Engineer: The target is the flagellar assembly factor FliW from a Myxococcales bacterium: MGGSRSETKDSEMKIESARFGTIELEATELIYFPAGVIGFPEETAFALIRHGDSPCIGWLQSVKTPEIAFPVVSVHGLGVEYPDVPLETALEMANLGDIGDEIAVMAMLSAQRGQPATVNLMAPIIVNVTTRRAMQMHLEGTRYSTRELFVLPRETTANDPTMAMDKNAPVQASTVAAE

The starting design is a 65-residue minibinder: RNLEILAVRFQADGTFILVYRRNGVVYIESDLDDANVDELFSPEEAEEVKAARDAVKKYLEDQLQ

The two are predicted to dock like this:
């Protein structure tokens, strides 16, 4: 005589993106930045729009401001480490999680037409995966660059461009391509 | 020859974003249409880019059926 009983509550929400149109998502998919991001202190809630897996690129879309979206890359996919930078401790000291919580680290991308993309490694975005709370910290006085060349090493199994495109075209059911 | 297309993403206005790699280095182009693809790429590469865009468009259309 048992069974856990959990009624699903409808927590779907819609946000507007100037770049991607109307996006349907679960409220549990949001990432909260209580102090905002650098240059945008009042932007405290973002949706991470990802396209599955490789190349680890996504967009942080502001919940409240449709025109604000930042391209980001997972630094793990870049093979970048932050030795001697206590990222978990920084989150704990900012009251955004506990030591031992799982974290994800992203970096903002910058791109200009016809130029290689660059990665800002000096201002990582650190997300507590458990609490969905995040901060952007500034690593002044370190060796990290604001304009690192975006290099993505070739995968040993990435020999089928058609397969890569299929994996890179994940579906939002409410795509906004004009019809 | 060294162009590797990593992602195509449509934007609300009907243009697209292209993420590609050339000799390990990643490029991100936004707001692409046929004209600026033809400006940015050789004819052979532009054909490859447009084919990839069309394949992604077809995949997305098939998912909505």
């Amino acid at each position: 005589m048992g069974g856990s009983r959990s009624e699903t509550k409808d927590s779907e929400m819609k946000i507007e993106s100037a770049r991607f149109g109307t996006i349907e998502l679960e409220a549990t998919e949001l990432i909260y930045f209580p102090a905002g991001v650098i240059g945008f202190p009042e932007e405290t809630a973002f949706a991470l729009i990802r396209h599955g897996d490789s190349p680890c690129i996504g967009w942080l879309q502001s919940v409240k401001t449709p025109e604000i979206a930042f391209p980001v890359v997972s630094v793990h996919g870049l093979g970048v480490e932050y030795p001697d930078v206590p990222l978990e401790t920084a989150l704990e000291m900012a009251n955004l999680g506990d030591i031992g919580d799982e974290i994800a680290v992203m970096a903002m991308l910058s791109a200009q037409r016809g130029q290689p993309a660059t990665v800002n490694l000096m201002a990582p975005i650190i997300v507590n995966v458990t609490t969905r709370r995040a901060m952007q910290m500034h690593l002044e006085g370190t060796r990290y660059s604001t304009r690192e060349l975006f290099v993505l090493p070739r995968e040993t199994t990435a020999n089928d461009p058609t397969m890569a495109m299929d994996k890179n075209a994940p579906v939002q059911a409410s795509t906004v391509a004009a019809e | 020859r060294n162009l590797e297309i990593l992602a195509v993403r449509f934007q609300a206005d009907g243009t697209f974003i292209l993420v590609y790699r050339r000799n390990g280095v990643v490029y991100i182009e936004s707001d692409l249409d046929d004209a600026n693809v033809d400006e940015l790429f050789s004819p052979e590469e532009a054909e490859e880019v447009k084919a990839a865009r069309d394949a992604v468009k077809k995949y997305l259309e098939d998912q909505l059926q």

How does it sit?

Analyst: All structures and outcomes here are model predictions, and experiments might show something different. The binder lays its strands against a mostly loop-built surface. Its third strand runs along target residues 113 to 117, with Val26 making backbone hydrogen bonds to the target's Ala117 and Phe150. Binder Ile17 rests against target Arg19, Phe20 and Trp59, while binder Glu4 and Glu29 form salt bridges with target Arg154 and Arg113, respectively.

Engineer: Each trial alters the binder and is compared with the parent sequence, the best so far. Is phenylalanine in place of Arg21 likely to hurt the interaction?

Analyst: Yes, it is predicted to hurt badly. From the second strand, Arg21 hydrogen-bonds to the backbone of target Leu152 and Pro153, despite the like charge of nearby Arg154. The variant has no reliable placement, perhaps because a phenyl ring cannot donate those bonds.

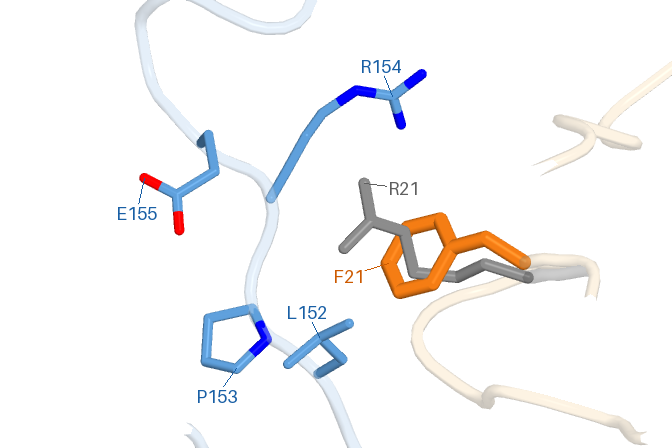
Phenylalanine in place of Arg21, overlaid on the parent's pose near target Leu152, Pro153 and Arg154, with the old side chain gray, the new one orange and target residues blue. Dashes in these pictures mark polar contacts in a single prediction; the text follows the consensus of the predictions, so the two can differ.

Engineer: Does phenylalanine in place of Tyr27 reduce affinity?

Analyst: Yes, predicted affinity falls sharply. Tyr27 lies against target Gln115 and Pro116, and the variant's binding position is uncertain. Only a hydroxyl is removed, and those contacts don't explain so large a loss.

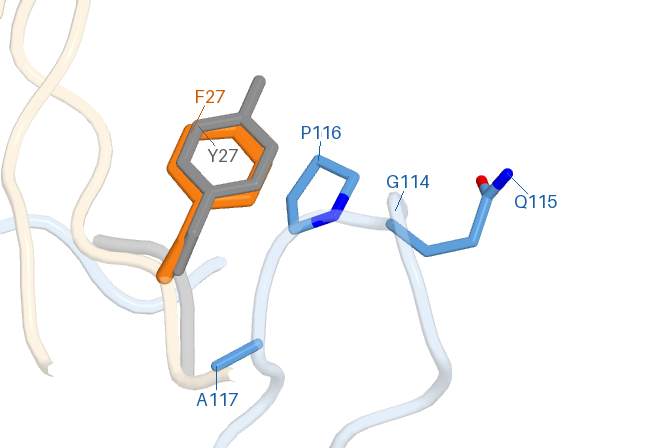
Phenylalanine in place of Tyr27, overlaid on the parent's pose beside target Gln115 and Pro116.

Engineer: With leucine in place of Val25, is binding stronger or weaker?

Analyst: Stronger, as modelled, so this becomes the parent sequence. Both third-strand side chains touch target Pro116 and Leu149, and binder Ala7 now meets target His51. Leucine's reach may improve the fit, though its unchanged partners leave the cause unclear.

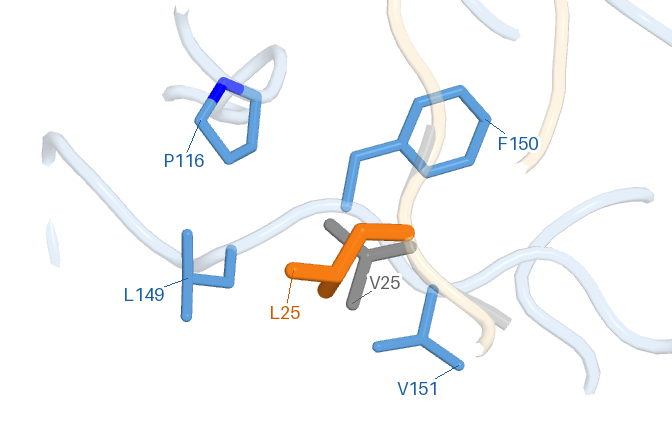
Leucine in place of Val25, with target Pro116 and Leu149.

Engineer: Would glutamate in place of Val26 hurt?

Analyst: Yes, severely, by prediction, leaving no dependable pose. Besides its backbone bonds, Val26 nestles against target Phe150 and Leu152. A carboxylate there would probably shed water without finding a compensating partner.

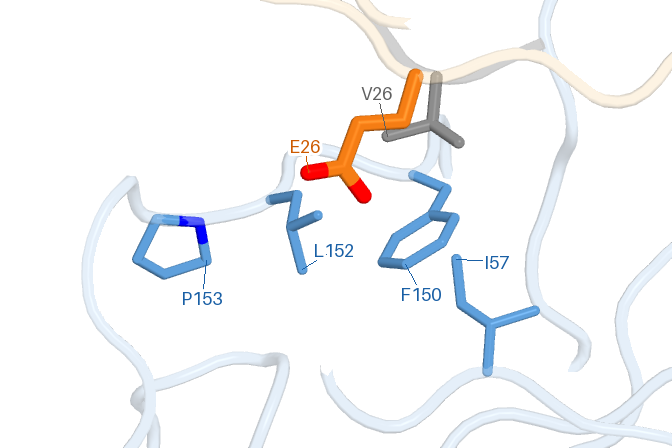
Glutamate in place of Val26, overlaid on the parent's pose near target Phe150 and Leu152.

Engineer: Does leucine in place of Val56 lower affinity?

Analyst: Yes, the expected drop is large. Val56, in the second helix, touches target Val171, and the variant cannot be placed with confidence. The longer side chain might crowd that contact or disturb the binder's own packing.

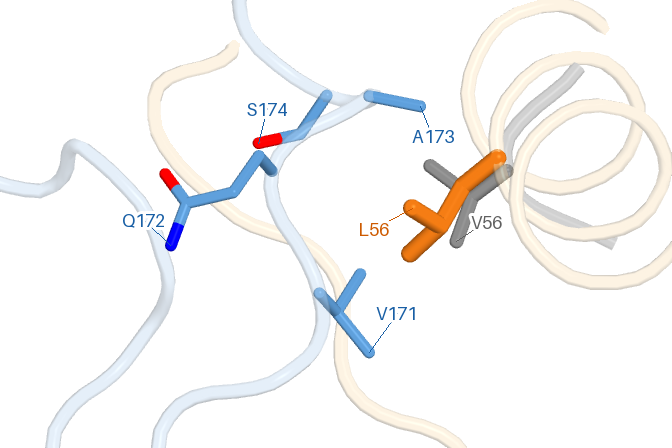
Leucine in place of Val56, overlaid on the parent's pose near target Val171 and Ala173.

Engineer: Stronger or weaker with isoleucine in place of Val19?

Analyst: Predicted binding is stronger, and the substitution is kept. Val19, on the second strand, only grazes target Ile57, whereas isoleucine settles against both Ile57 and His51. Binder Ile28 also picks up target Ala111. The extra carbon plausibly fills a gap while retaining the branched shape that suits strands.

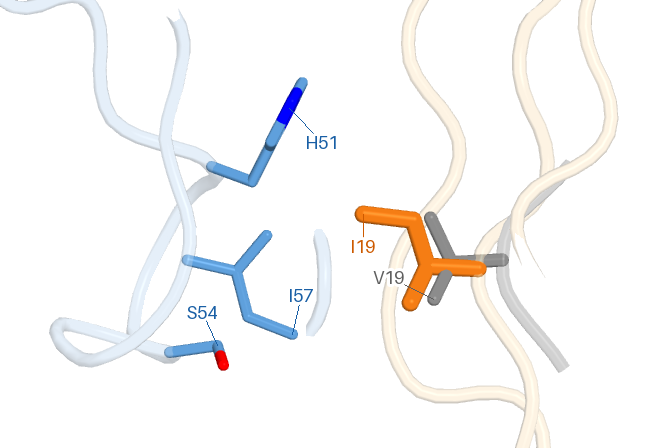
Isoleucine in place of Val19, with target His51 and Ile57.

Engineer: Is methionine in place of Gly24 likely to be harmful?

Analyst: Yes, the predicted harm is large, with no trustworthy pose. In the parent, this loop glycine brushes target Phe150, Val151 and Leu152. The turn may need backbone angles that glycine adopts most easily, or lack room for a side chain.

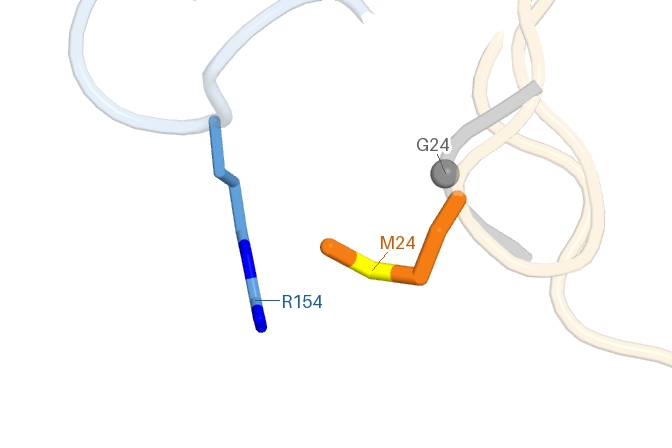
Methionine in place of Gly24, overlaid on the parent's pose near target Arg154.

Engineer: Does leucine in place of Glu29 cost affinity?

Analyst: Yes, a great deal in the prediction. Glu29 lies along target Arg113, pairs with its charge and hydrogen-bonds to the Gly114 backbone. Leucine can supply neither polar interaction, which may be why the variant finds no convincing position.

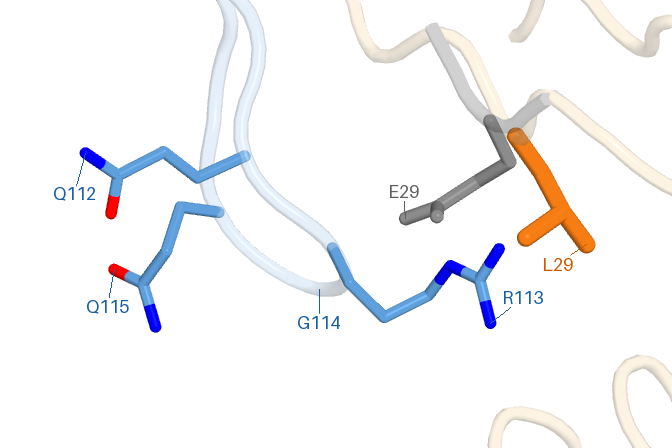
Leucine in place of Glu29, overlaid on the parent's pose beside target Arg113 and Gly114.

Engineer: And tyrosine in place of Gly24, stronger or weaker?

Analyst: Much weaker, as computed. Glycine's light contact with target residues 150 to 152 gives way to an unresolved pose. A flexible chain and an aromatic ring fare alike, suggesting that this loop favors glycine's small size or backbone freedom.

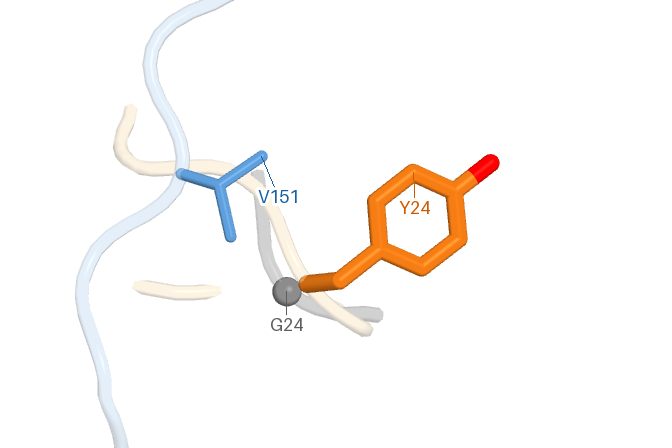
Tyrosine in place of Gly24, overlaid on the parent's pose near target Val151.

Engineer: Would tryptophan in place of both Ile19 and Arg21 hurt?

Analyst: Yes, it is expected to hurt greatly, and no credible pose emerges. Ile19 fits against target His51 and Ile57, while Arg21 bonds to the backbone of target Leu152 and Pro153. Bulky rings could disrupt either site, and this trial cannot apportion the blame.

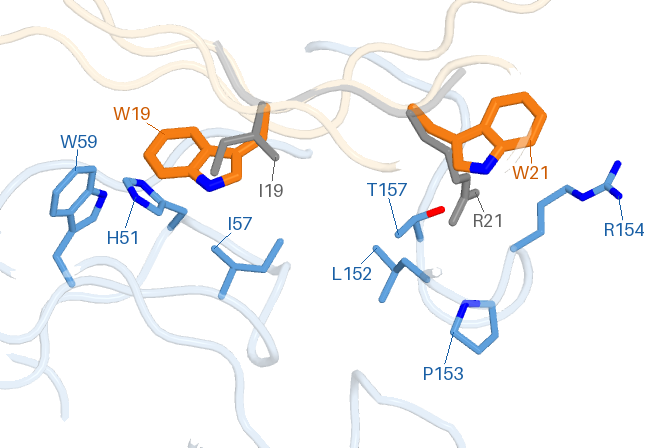
Tryptophan in place of Ile19 and Arg21, overlaid on the parent's pose near target His51, Ile57, Leu152 and Pro153.

Engineer: Does serine in place of Ala12 reduce affinity?

Analyst: No, predicted affinity is about the same, and alanine stays. Serine keeps this loop's backbone bond with target Arg19 and adds a hydrogen bond to the Ala18 backbone. Meanwhile, binder Leu25 loses target Leu149 and binder Ile28 loses target Ala111, possibly offsetting the gain.

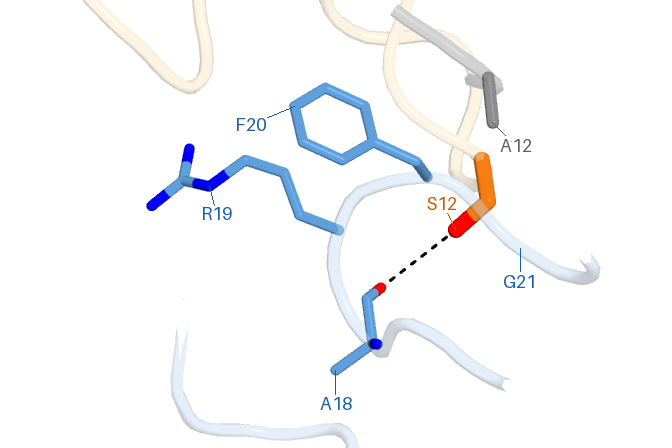
Serine in place of Ala12, with target Ala18 and Arg19.

Engineer: Is binding stronger or weaker with arginine in place of Leu6?

Analyst: Far weaker by prediction, with the placement in doubt. Leu6, on the first strand, only skims target Leu152, so lost contact explains little. A positive charge near target Arg154 might be unfavorable.

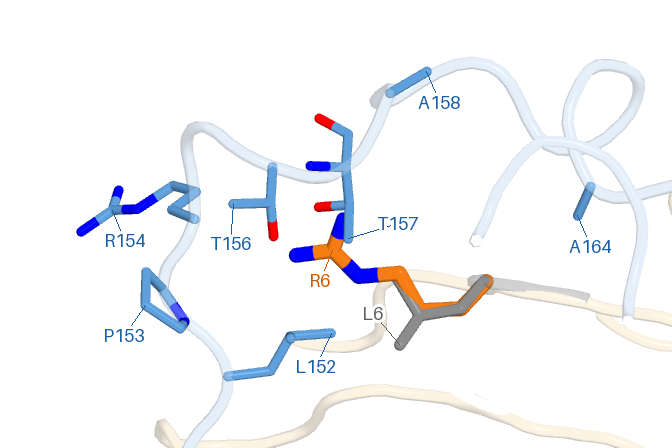
Arginine in place of Leu6, overlaid on the parent's pose near target Leu152 and Arg154.

Engineer: Is aspartate in place of Leu25 likely to hurt?

Analyst: No, the modelled interaction stays about level, so leucine remains. Aspartate keeps target Pro116 but loses Leu149. The pose shifts, and binder Glu4 gains a salt bridge to target Arg154, which may compensate. Position 25 apparently need not be hydrophobic.

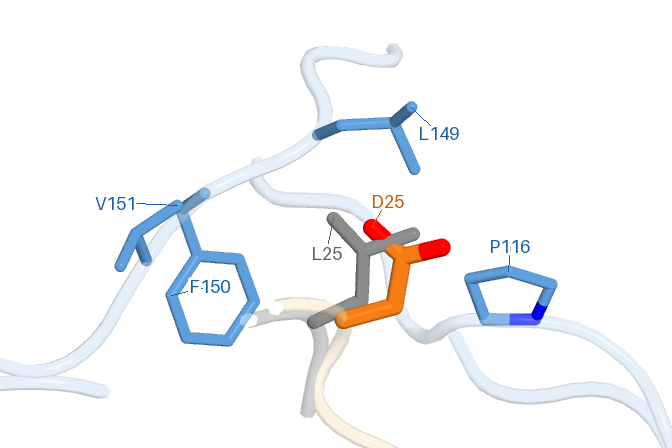
Aspartate in place of Leu25, with target Pro116 and Leu149.

Engineer: Does valine in place of Ala7 lower affinity?

Analyst: No, computed affinity hardly moves, and the parent is retained. Valine turns a glancing first-strand contact with target His51 into proper packing. The pose shifts, and binder Val56 meets target Ala173, but the added contact brings no clear benefit.

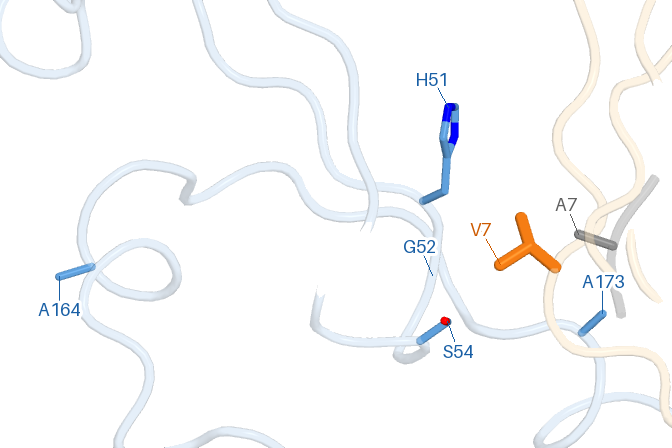
Valine in place of Ala7, with target His51 and Ala173.

Engineer: Tyrosine in place of Gln63: stronger or weaker?

Analyst: Neither; predicted binding is about equal, so glutamine stays. At this end of the second helix, neither residue keeps a steady hold on the target. Elsewhere, binder Glu4 gains its bridge to target Arg154, while binder Ile28 loses target Ala111.

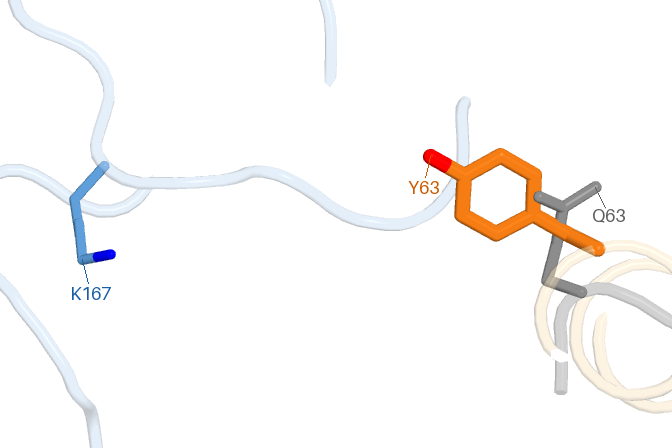
Tyrosine in place of Gln63, with target Lys167.

Engineer: Would isoleucine in place of Arg9, together with aspartate in place of Asn36, hurt?

Analyst: No, the pair is predicted to help, and both enter the parent sequence. Arg9 touches target Phe20, His51 and Asn168 and bonds to the Arg50 backbone; isoleucine instead sits against His51 and Trp59. In the first helix, Asn36 barely reaches target Arg113, whereas aspartate forms a salt bridge with it.

The pose shifts, binder Glu4 pairs with target Arg154, and binder Leu25 and Ile28 lose target Leu149 and Ala111, respectively. Nonpolar packing against rings and added charge pairing are both plausible causes, but neither substitution is tested alone.

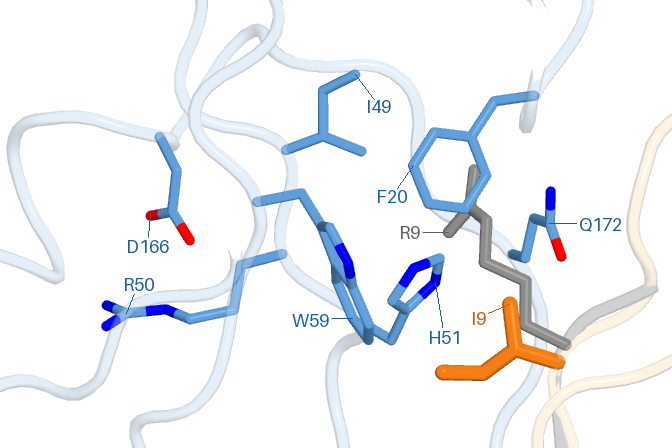
Isoleucine in place of Arg9, with target Phe20, Arg50, His51 and Trp59.

Engineer: Does phenylalanine in place of Tyr59, with isoleucine in place of Leu60, reduce affinity?

Analyst: No, expected affinity is essentially unchanged, and neither is kept. The original second-helix residues make no lasting target contact. Phenylalanine reaches target Ala173 and isoleucine reaches Gln172, but touching this stretch near the target's end seems to add little.

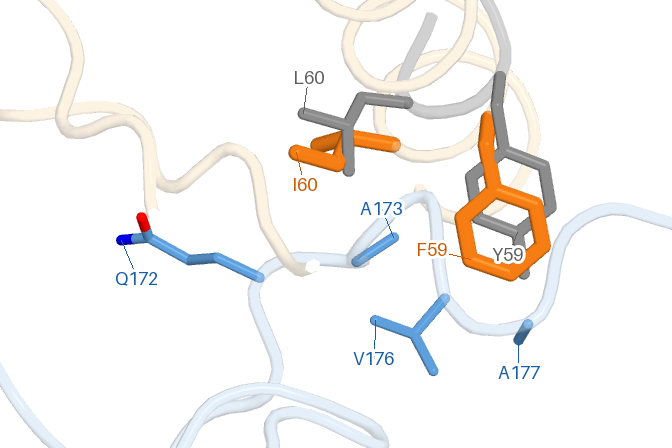
Phenylalanine in place of Tyr59 and isoleucine in place of Leu60, with target Gln172 and Ala173.

Engineer: Stronger or weaker with lysine in place of Glu4 and alanine in place of Glu29?

Analyst: Weaker, as predicted, so both glutamates stay. Lysine loses the bridge to target Arg154 and has no steady partner. Alanine gives up the Arg113 bridge and Gly114 bond, only brushing Arg113. Binder Arg21 also loses its bond to target Leu152, though it escapes Arg154's like charge.

Binder Asp31 and Leu32 newly engage target Arg113, and binder Ile28 regains target Ala111, evidently without making up the loss. Removing acids that face arginines is a likely cause, but their separate shares are unknown.

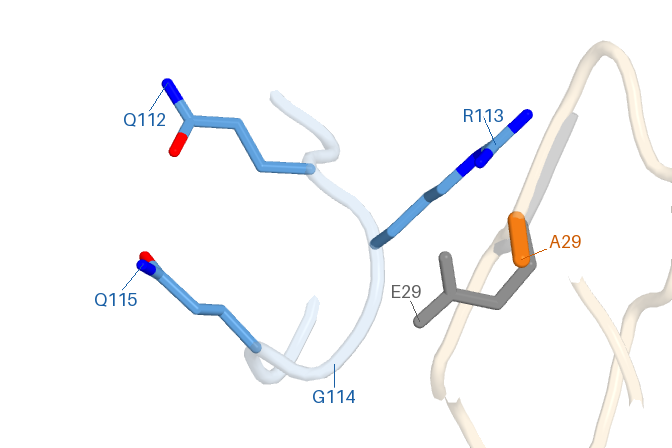
Alanine in place of Glu29, with target Arg113 and Gly114.

Engineer: Which design comes out best overall?

Analyst: The one combining Ile9, Ile19, Leu25 and Asp36. It is predicted to bind far better than the start, with a confidently modelled interface.

Its sequence is: RNLEILAVIFQADGTFILIYRRNGLVYIESDLDDADVDELFSPEEAEEVKAARDAVKKYLEDQLQ

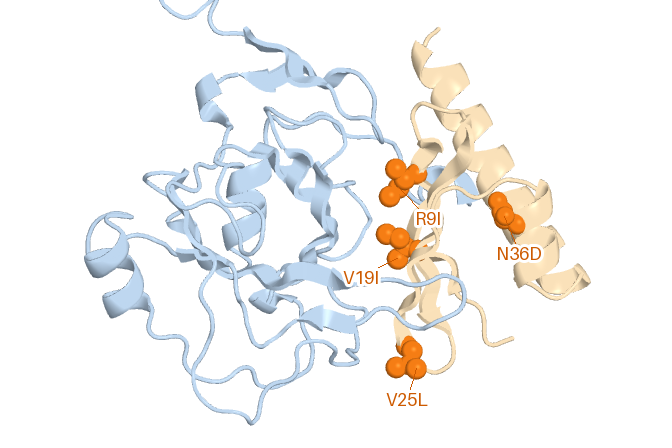
The whole final complex, with the target pale blue, the binder pale orange and side chains that differ from the start as orange spheres.

Engineer: What does this target want from a binder?

Analyst: The predictions favor medium-sized, branched nonpolar side chains on the strands. Binder Ile9, Ile17, Ile19 and Ile28 together cover target Phe20, His51, Ile57 and Trp59. Binder Val26 lies against target Phe150 and Leu152 while bonding to the Ala117 backbone, and binder Tyr27 and Leu25 meet target Pro116.

Around that patch, they favor acids facing the target's arginines: binder Glu29 and Asp36 at Arg113, and Glu4 at Arg154. The support for Ile9, Asp36 and Glu4 comes from paired substitutions. Binder Arg21 is worth keeping for its bond to the target's backbone, as are Gly24, Val56 and the Tyr27 hydroxyl.

On the binder, the predictions argue against bulk at 24, aromatic rings at 21, glutamate at 26, arginine at 6 and loss of the acid at 29. Positions 7, 12, 25, 59, 60 and 63 tolerate the alternatives tried, but extra contacts alone do not reliably improve predicted binding.